# Design review: a minibinder for a Pseudomonas immunity protein 40 domain

The target was an immunity protein 40 domain-containing protein from Pseudomonas, and the sequence used may represent one domain of it.

Target sequence: MTLADLQRLSVSQSELVLPYPHAITALQLLEATGAILMGWEGWLLYPDGRLGHSDMHQGTTDTSALSSSEAYSWAKASMTLSQNEHELQNETTDIKLLFCIVVNA

Starting design, an 84-residue minibinder: SLEPAEILFKLIKEFSEENEDEFVRHVRENPGDPEKDEEFAREMARRFREEHRDELPPEYRNNPEILFRIALSALRGFARRLRR

Here is the predicted structure of the unmutated complex.
């Protein structure tokens, strides 16, 4: 699976906005390209197709204090924690958590 | 990979459940105090790492700064949920 494939799966044409399994794959591929990770933003996909931003799930930290590999490891960990928390809190709803990956080219 | 971060989540969940009263006490006693939050998060991350050293994937065991930042983020999320 390539970054082009992931961009095709993204709900955004200009950013990578992906569900948990694909978001982790995107982090791995972006790291391999040398992209500088700035963080990630949580989006919500509702069952009727509407998109919103998640107030609860944001991956922000001062990445200037982290090496590139540390920033990507942190992002994988924080996305995983957020996904599991979301699943626990939304066990009876079909609201999906999506991850908008923010990089500095 | 997915597996190391998933192992980390399971260990964090266990640690958080075992220490919930301490987290509640911190939030209650130190509302809106970023310096105290950082101090608490560093100590919680240190204890978590020592308690689970052999179970932690090397990627996280060898990176105390990542563990601190995860603990701080978790603490601040916890504080927001308590205030809702």
């Amino acid at each position: 699976m390539t970054l082009a494939d992931l961009q095709r799966l993204s709900v955004s044409q200009s950013e990578l906005v992906l569900p948990y399994p694909h978001a982790i794959t995107a982090l791995q591929l972006l790291e391999a390209t040398g992209a500088i990770l700035m963080g990630w933003e949580g989006w919500l996909l509702y069952p009727d197709g509407r998109l919103g931003h998640s107030d609860m799930h944001q991956g922000t930290t001062d990445t200037s204090a982290l090496s590139s590999s540390e920033a990507y490891s942190w992002a994988k960990a924080s996305m995983t924690l957020s996904q599991n928390e979301h699943e626990l809190q939304n066990e009876t709803t079909d609201i999906k958590l999506l991850f908008c990956i923010v990089v500095n080219a | 990979s997915l597996e190391p971060a998933e192992i980390l989540f399971k260990l964090i969940k266990e640690f958080s459940e075992e220490n919930e009263d301490e987290f509640v006490r911190h939030v209650r006693e130190n509302p809106g105090d970023p310096e105290k939050d950082e101090e608490f998060a560093r100590e919680m991350a240190r204890r978590f790492r020592e308690e689970h050293r052999d179970e932690l994937p090397p990627e996280y065991r060898n990176n105390p700064e990542i563990l601190f930042r995860i603990a701080l983020s978790a603490l601040r999320g916890f504080a927001r949920r308590l205030r809702r």

The site lay mainly along a target helix carrying E70, S73, W74, A77, L81 and E85, bordered by strand residue W40 and loop residues D55, M56 and L66. All structures and shifts in binding described here were computed by evaluating modelled interfaces, and none was measured. Each round made one edit to the baseline, the best design up to that point.

## The loop at position 63 and helix 1

Round 1 changed N to R at position 63, a binder loop residue that only grazed target E70. The edit was predicted to weaken binding greatly, and the baseline stood. The variant could not be placed reliably on the target, leaving no contacts to explain the loss.

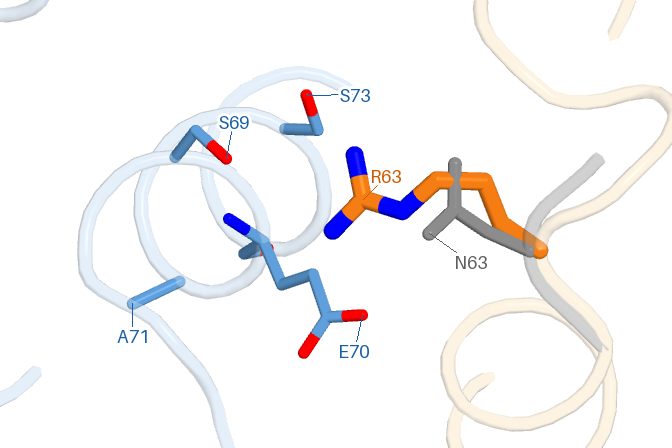
N to R at position 63, overlaid on the baseline pose, with the old side chain gray, the new one orange and target S69, E70, A71 and S73 blue. Each close-up shows one of several predicted models, with close polar atoms joined by dashes; the text goes by what most predictions agree on, which may be fewer bonds.

Round 2 changed F to A at position 9 in helix 1, where the ring had rested against target L81 and N84. The calculation favored the variant, which became the baseline. Alanine still touched target L81 but not N84, and binder L2 left target I24. The rigid ring may have been an awkward fit between the helices.

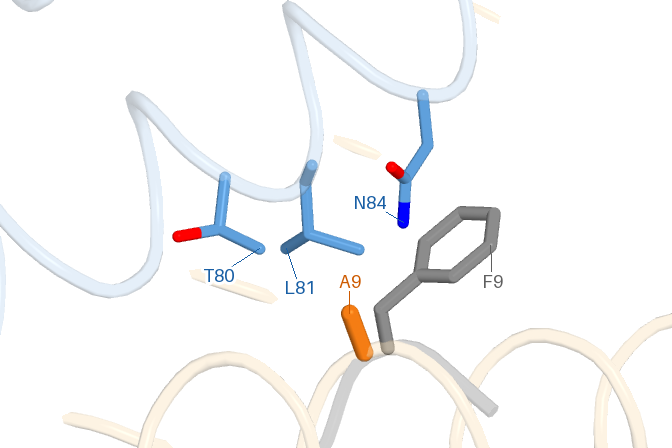
F to A at position 9, with target T80, L81 and N84.

## Helix 3 and the end of helix 4

In round 3 the edit was Y to Q at position 60. This helix 3 tyrosine had lain against target S73 and A77 and hydrogen-bonded to the backbone of that serine. The variant was expected to be a much weaker binder and was set aside. No dependable binding arrangement emerged, so the ring perhaps supported either the interface or the binder's local shape.

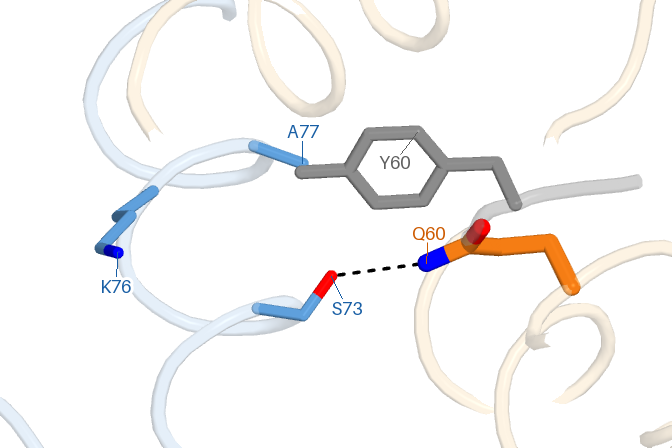
Y to Q at position 60, with target S73, K76 and A77.

Round 4 changed R to K at position 80 in helix 4, where arginine had hydrogen-bonded to the backbone of target M56. This was predicted to strengthen binding and was carried forward. Lysine bonded instead to the backbone of target D55 while leaning on M56. With the charge unchanged, its slimmer tip probably suited this loop better.

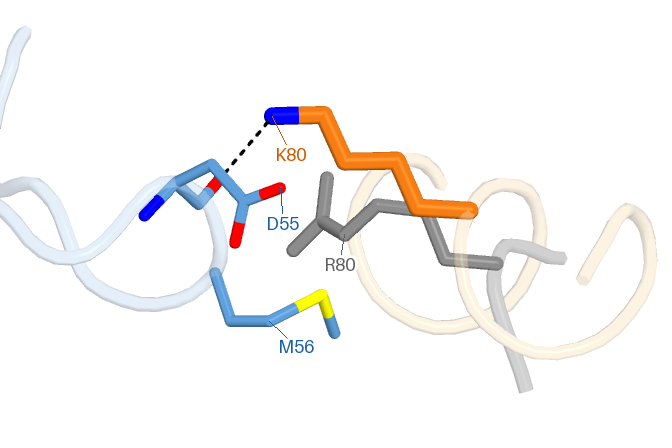
R to K at position 80, with target D55 and M56.

## The approach to helix 4

Round 5 repeated N to R at position 63, where asparagine now sat against target E70. Predicted binding was essentially unchanged, and the edit was not kept. Arginine retained that contact, and binder E59 gained a salt bridge to target K76, while binder R69 lost its backbone hydrogen bond to target D62. Such shifts may have cancelled out. The contrast with round 1 suggested that the effect depended on the rest of the design.

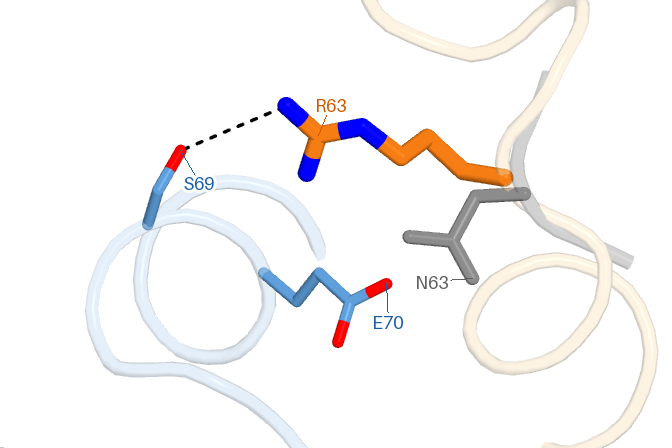
N to R at position 63, with target S69 and E70.

Round 6 changed E to L at position 65, a helix 4 residue that had just brushed target L66. The calculation disfavored it, so glutamate stayed. Leucine did settle against target L66, but binder R69 lost its contact there and binder I70 left target A77. The new hydrophobic contact apparently came at the expense of existing ones.

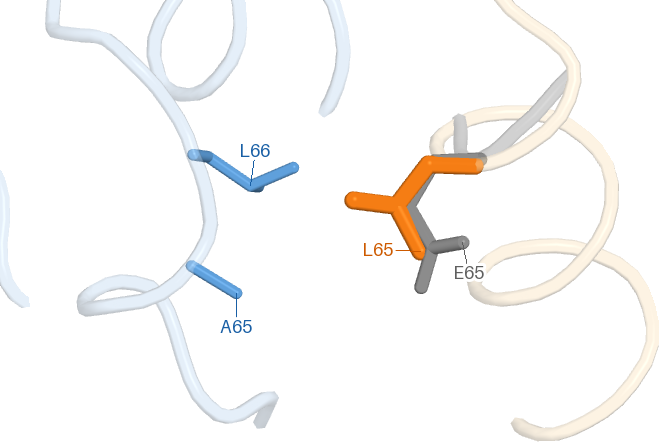
E to L at position 65, with target A65 and L66.

## The face of helix 1

Round 7 changed K to E at position 13, where lysine had made glancing contact with target L88. The variant was expected to bind about as well as the baseline, which was retained. Glutamate hydrogen-bonded to target N84, while binder I70 lost contact with target A77. The sign of the charge seemed to matter little here.

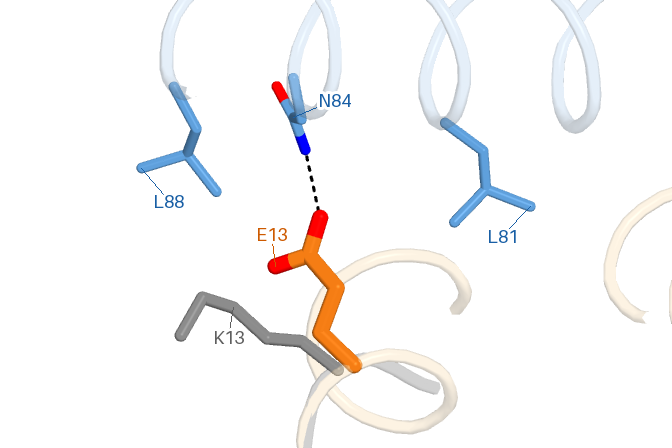
K to E at position 13, with target L81, N84 and L88.

In round 8 the edit was E to Y at position 6, whose glutamate had hydrogen-bonded to target Y20. It was predicted to weaken binding sharply and was dropped. Tyrosine lay against target Y20 and T80 without that bond. Binder L2 and R69 also gained packing, while binder I70 lost some. The added contact may not have repaid the lost polar interaction and the burden of a bulky ring.

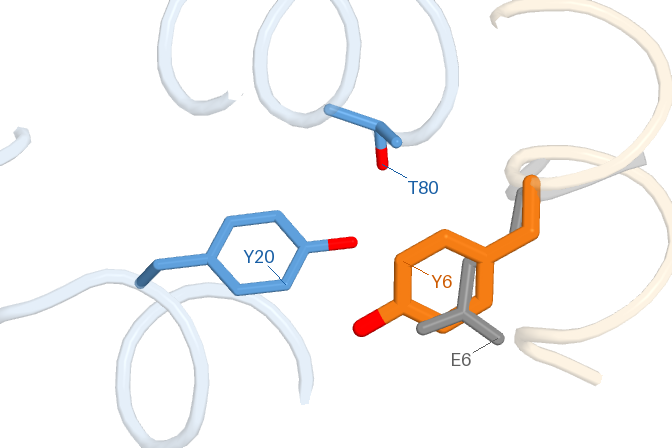
E to Y at position 6, with target Y20 and T80.

Round 9 changed A to M at position 9, where alanine had touched target L81. The calculation showed no real preference, and alanine remained. Methionine reached target T80, L81 and N84, but binder I12 lost its hold on L81. Since this longer, flexible chain was tolerated, phenylalanine's drawback was more likely its shape than its size alone.

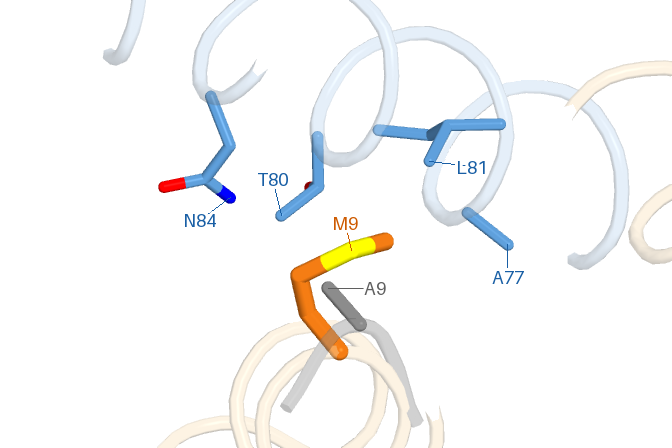
A to M at position 9, with target A77, T80, L81 and N84.

## Helix 4 along the target helix

Round 10 changed I to L at position 66, where isoleucine had contacted target E70 and W74. Expected to be a stronger binder, this variant became the baseline. Leucine sat against target S73 and W74, and the binder's own S73 gained a hydrogen bond to target W74. Moving the side-chain branch may have seated helix 4 better. Binder Y60 lost its target contacts, suggesting that those alone did not explain round 3.

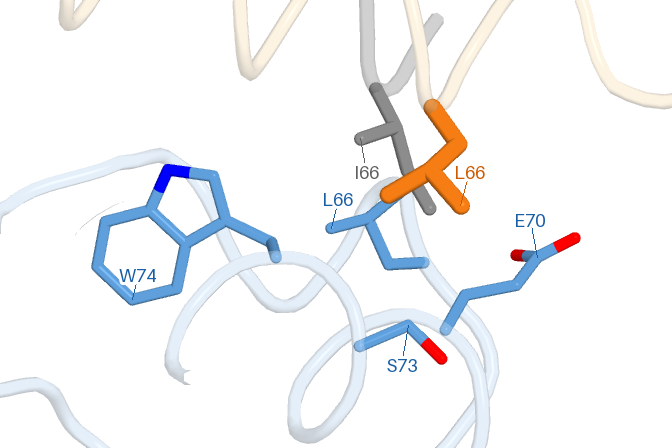
I to L at position 66, with target L66, E70, S73 and W74.

Round 11 changed A to P at position 74, which had scarcely reached target L81. The calculation strongly disfavored the edit, and it was discarded. Proline made equally little contact, but the two interactions gained in round 10 disappeared, although binder Y60 returned to target A77. Lacking a backbone amide hydrogen, proline probably distorted helix 4.

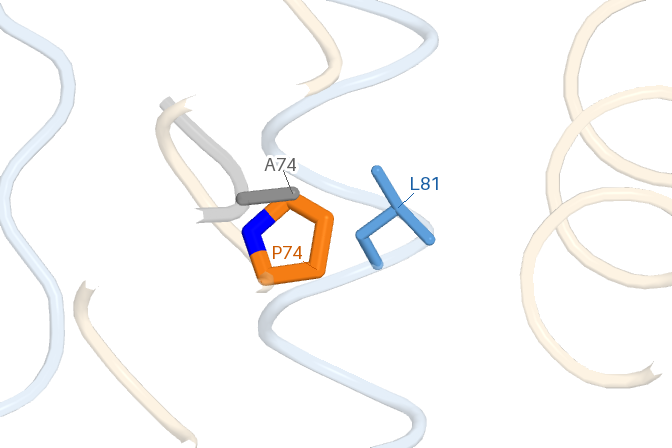
A to P at position 74, with target L81.

## The margins of helix 1

In round 12 the edit was K to I at position 13, the lysine that skimmed target L88. The variant was expected to be a weaker binder and was not kept. Isoleucine added packing against target L81 and N84, so the contacts did not explain the result. Given that glutamate was tolerated, this position may prefer a polar, helix-friendly side chain.

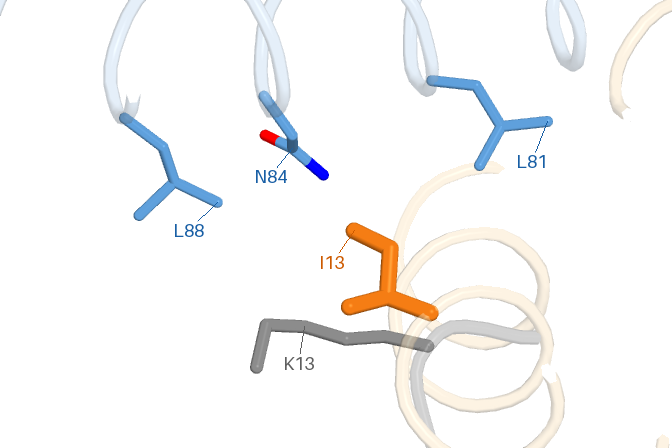
K to I at position 13, with target L81, N84 and L88.

Round 13 changed L to R at position 8, where leucine had only marginal contact with target A77. Predicted binding weakened greatly, and the baseline held. The model found no convincing placement for the variant. Leucine may have helped pack the binder's own helices, a role poorly suited to a charged side chain.

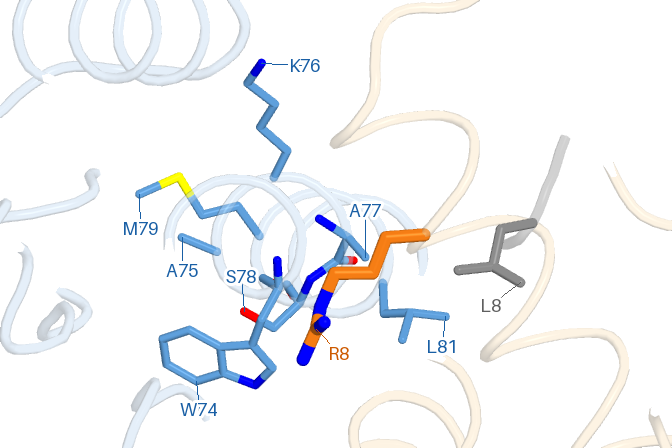
L to R at position 8, overlaid on the baseline pose, with target residues including W74, A77 and L81.

## The middle of helix 4

Round 14 changed S to H at position 73 of the binder, where serine had hydrogen-bonded to target W74. The edit was predicted to strengthen binding and joined the baseline. Histidine nestled against target W40, S78 and L81, with hydrogen bonds to S82 and the backbone of S78. Binder Y60 also regained target A77. A ring with polar nitrogens plausibly suited this patch of mixed hydrophobic and polar groups.

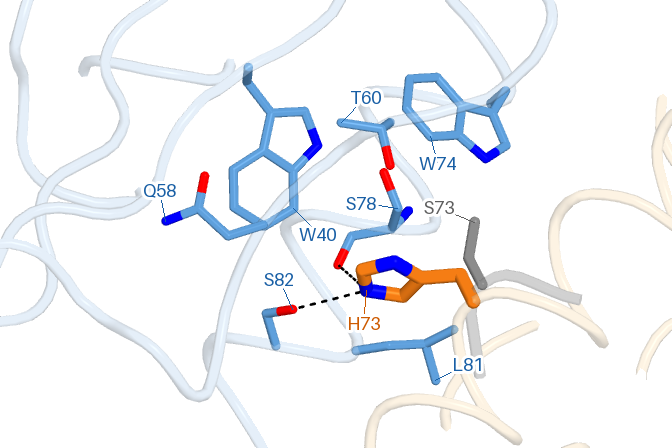
S to H at position 73, with target residues including W40, W74, S78, L81 and S82.

## Around the edges of the interface

Round 15 changed H to F at position 26, a helix 1 residue with no persistent target contact. The calculation was indifferent, and histidine stayed. Phenylalanine did not engage the target either, which likely explained the lack of effect.

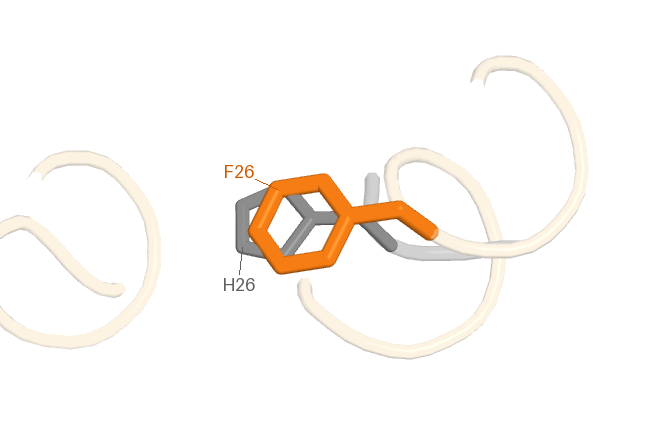
H to F at position 26, with no target residue close enough to be drawn.

In round 16 the edit was N to D at position 63, where asparagine now both touched and hydrogen-bonded to target E70. Expected binding stayed about level, and the baseline was unchanged. Aspartate kept the contact but lost the bond and put a negative charge beside E70. A new hydrogen bond from binder R69 to target T61 may have compensated.

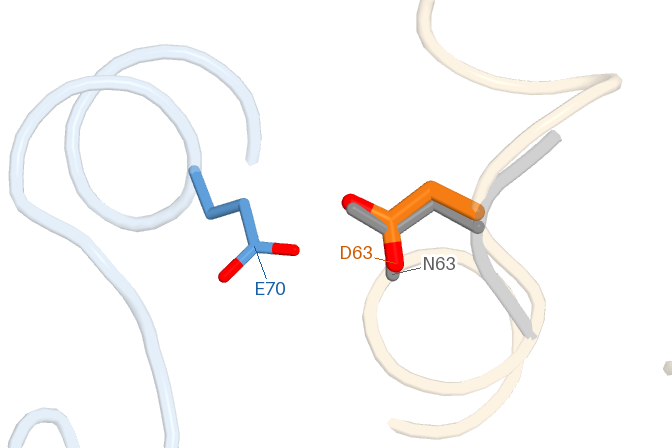
N to D at position 63, with target E70.

Round 17 changed R to M at position 81, whose arginine had lain against target E85 in a salt bridge. Little change in binding was predicted, and arginine was retained. Methionine only brushed target M56, E85 and Q89. The bridge seemed to contribute little, as is common for charge pairs exposed to water.

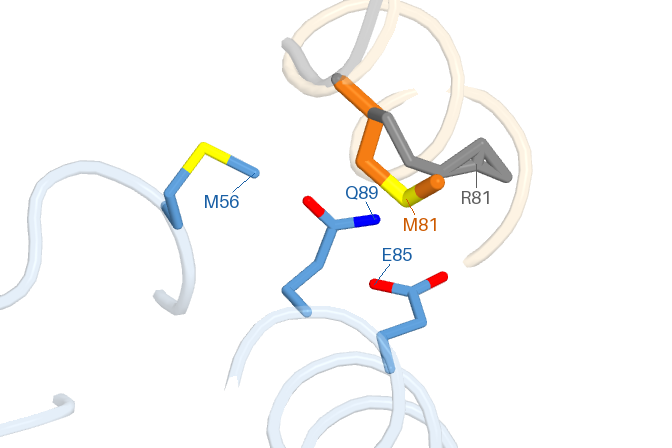
R to M at position 81, with target M56, E85 and Q89.

## The patch beside target W40

Round 18 changed H to L at position 73, where histidine had contacted target W40, S78 and L81 and hydrogen-bonded to S78 and S82. The calculation heavily disfavored leucine, so histidine stayed. Leucine still touched target S78 and L81 but lost W40 and the hydrogen bonds, and binder I70 came away from target W74. Hydrophobic bulk alone apparently could not replace the polar ring.

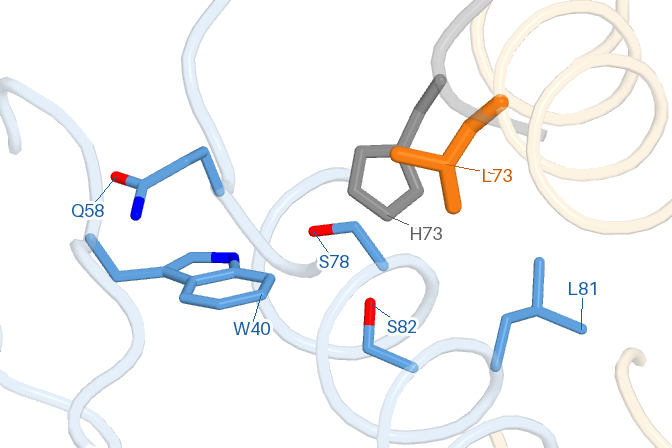
H to L at position 73, with target W40, Q58, S78, L81 and S82.

## The interface as a whole

The best design was the one from round 14, combining F to A at position 9, I to L at position 66, S to H at position 73 and R to K at position 80. It was expected to be a much stronger binder than the start, and its interface was modelled with confidence.

Best design: SLEPAEILAKLIKEFSEENEDEFVRHVRENPGDPEKDEEFAREMARRFREEHRDELPPEYRNNPELLFRIALHALRGFAKRLRR

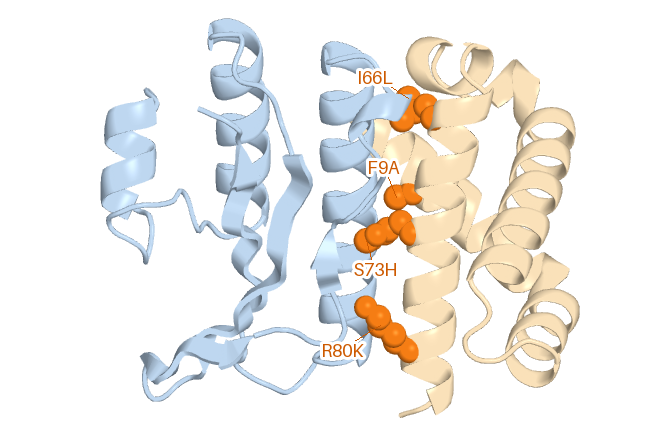
The whole complex, with the target pale blue, the binder pale orange and side chains that differ from the start as orange spheres.

The predictions favored an interface carried largely by binder helix 4. They preferred leucine at position 66, which sat with binder I70 against target W74; histidine at position 73, which could both pack and hydrogen-bond among target W40, S78 and S82; and lysine at position 80, beside target D55 and M56. On helix 1, they favored a small or flexible side chain at position 9, next to binder I12 on target L81, and a polar one at position 13.

The calculation also supported keeping binder E6, L8, Y60 and E65, though each was compared with only one alternative. Binder positions 26 and 81 tolerated the edits tried, whereas tolerance at position 63 depended on the surrounding design. The predictions argued against proline within helix 4, arginine at position 8, and trading polar residues at positions 6, 13, 65 or 73 for more hydrophobic ones, even where that added contact with the target.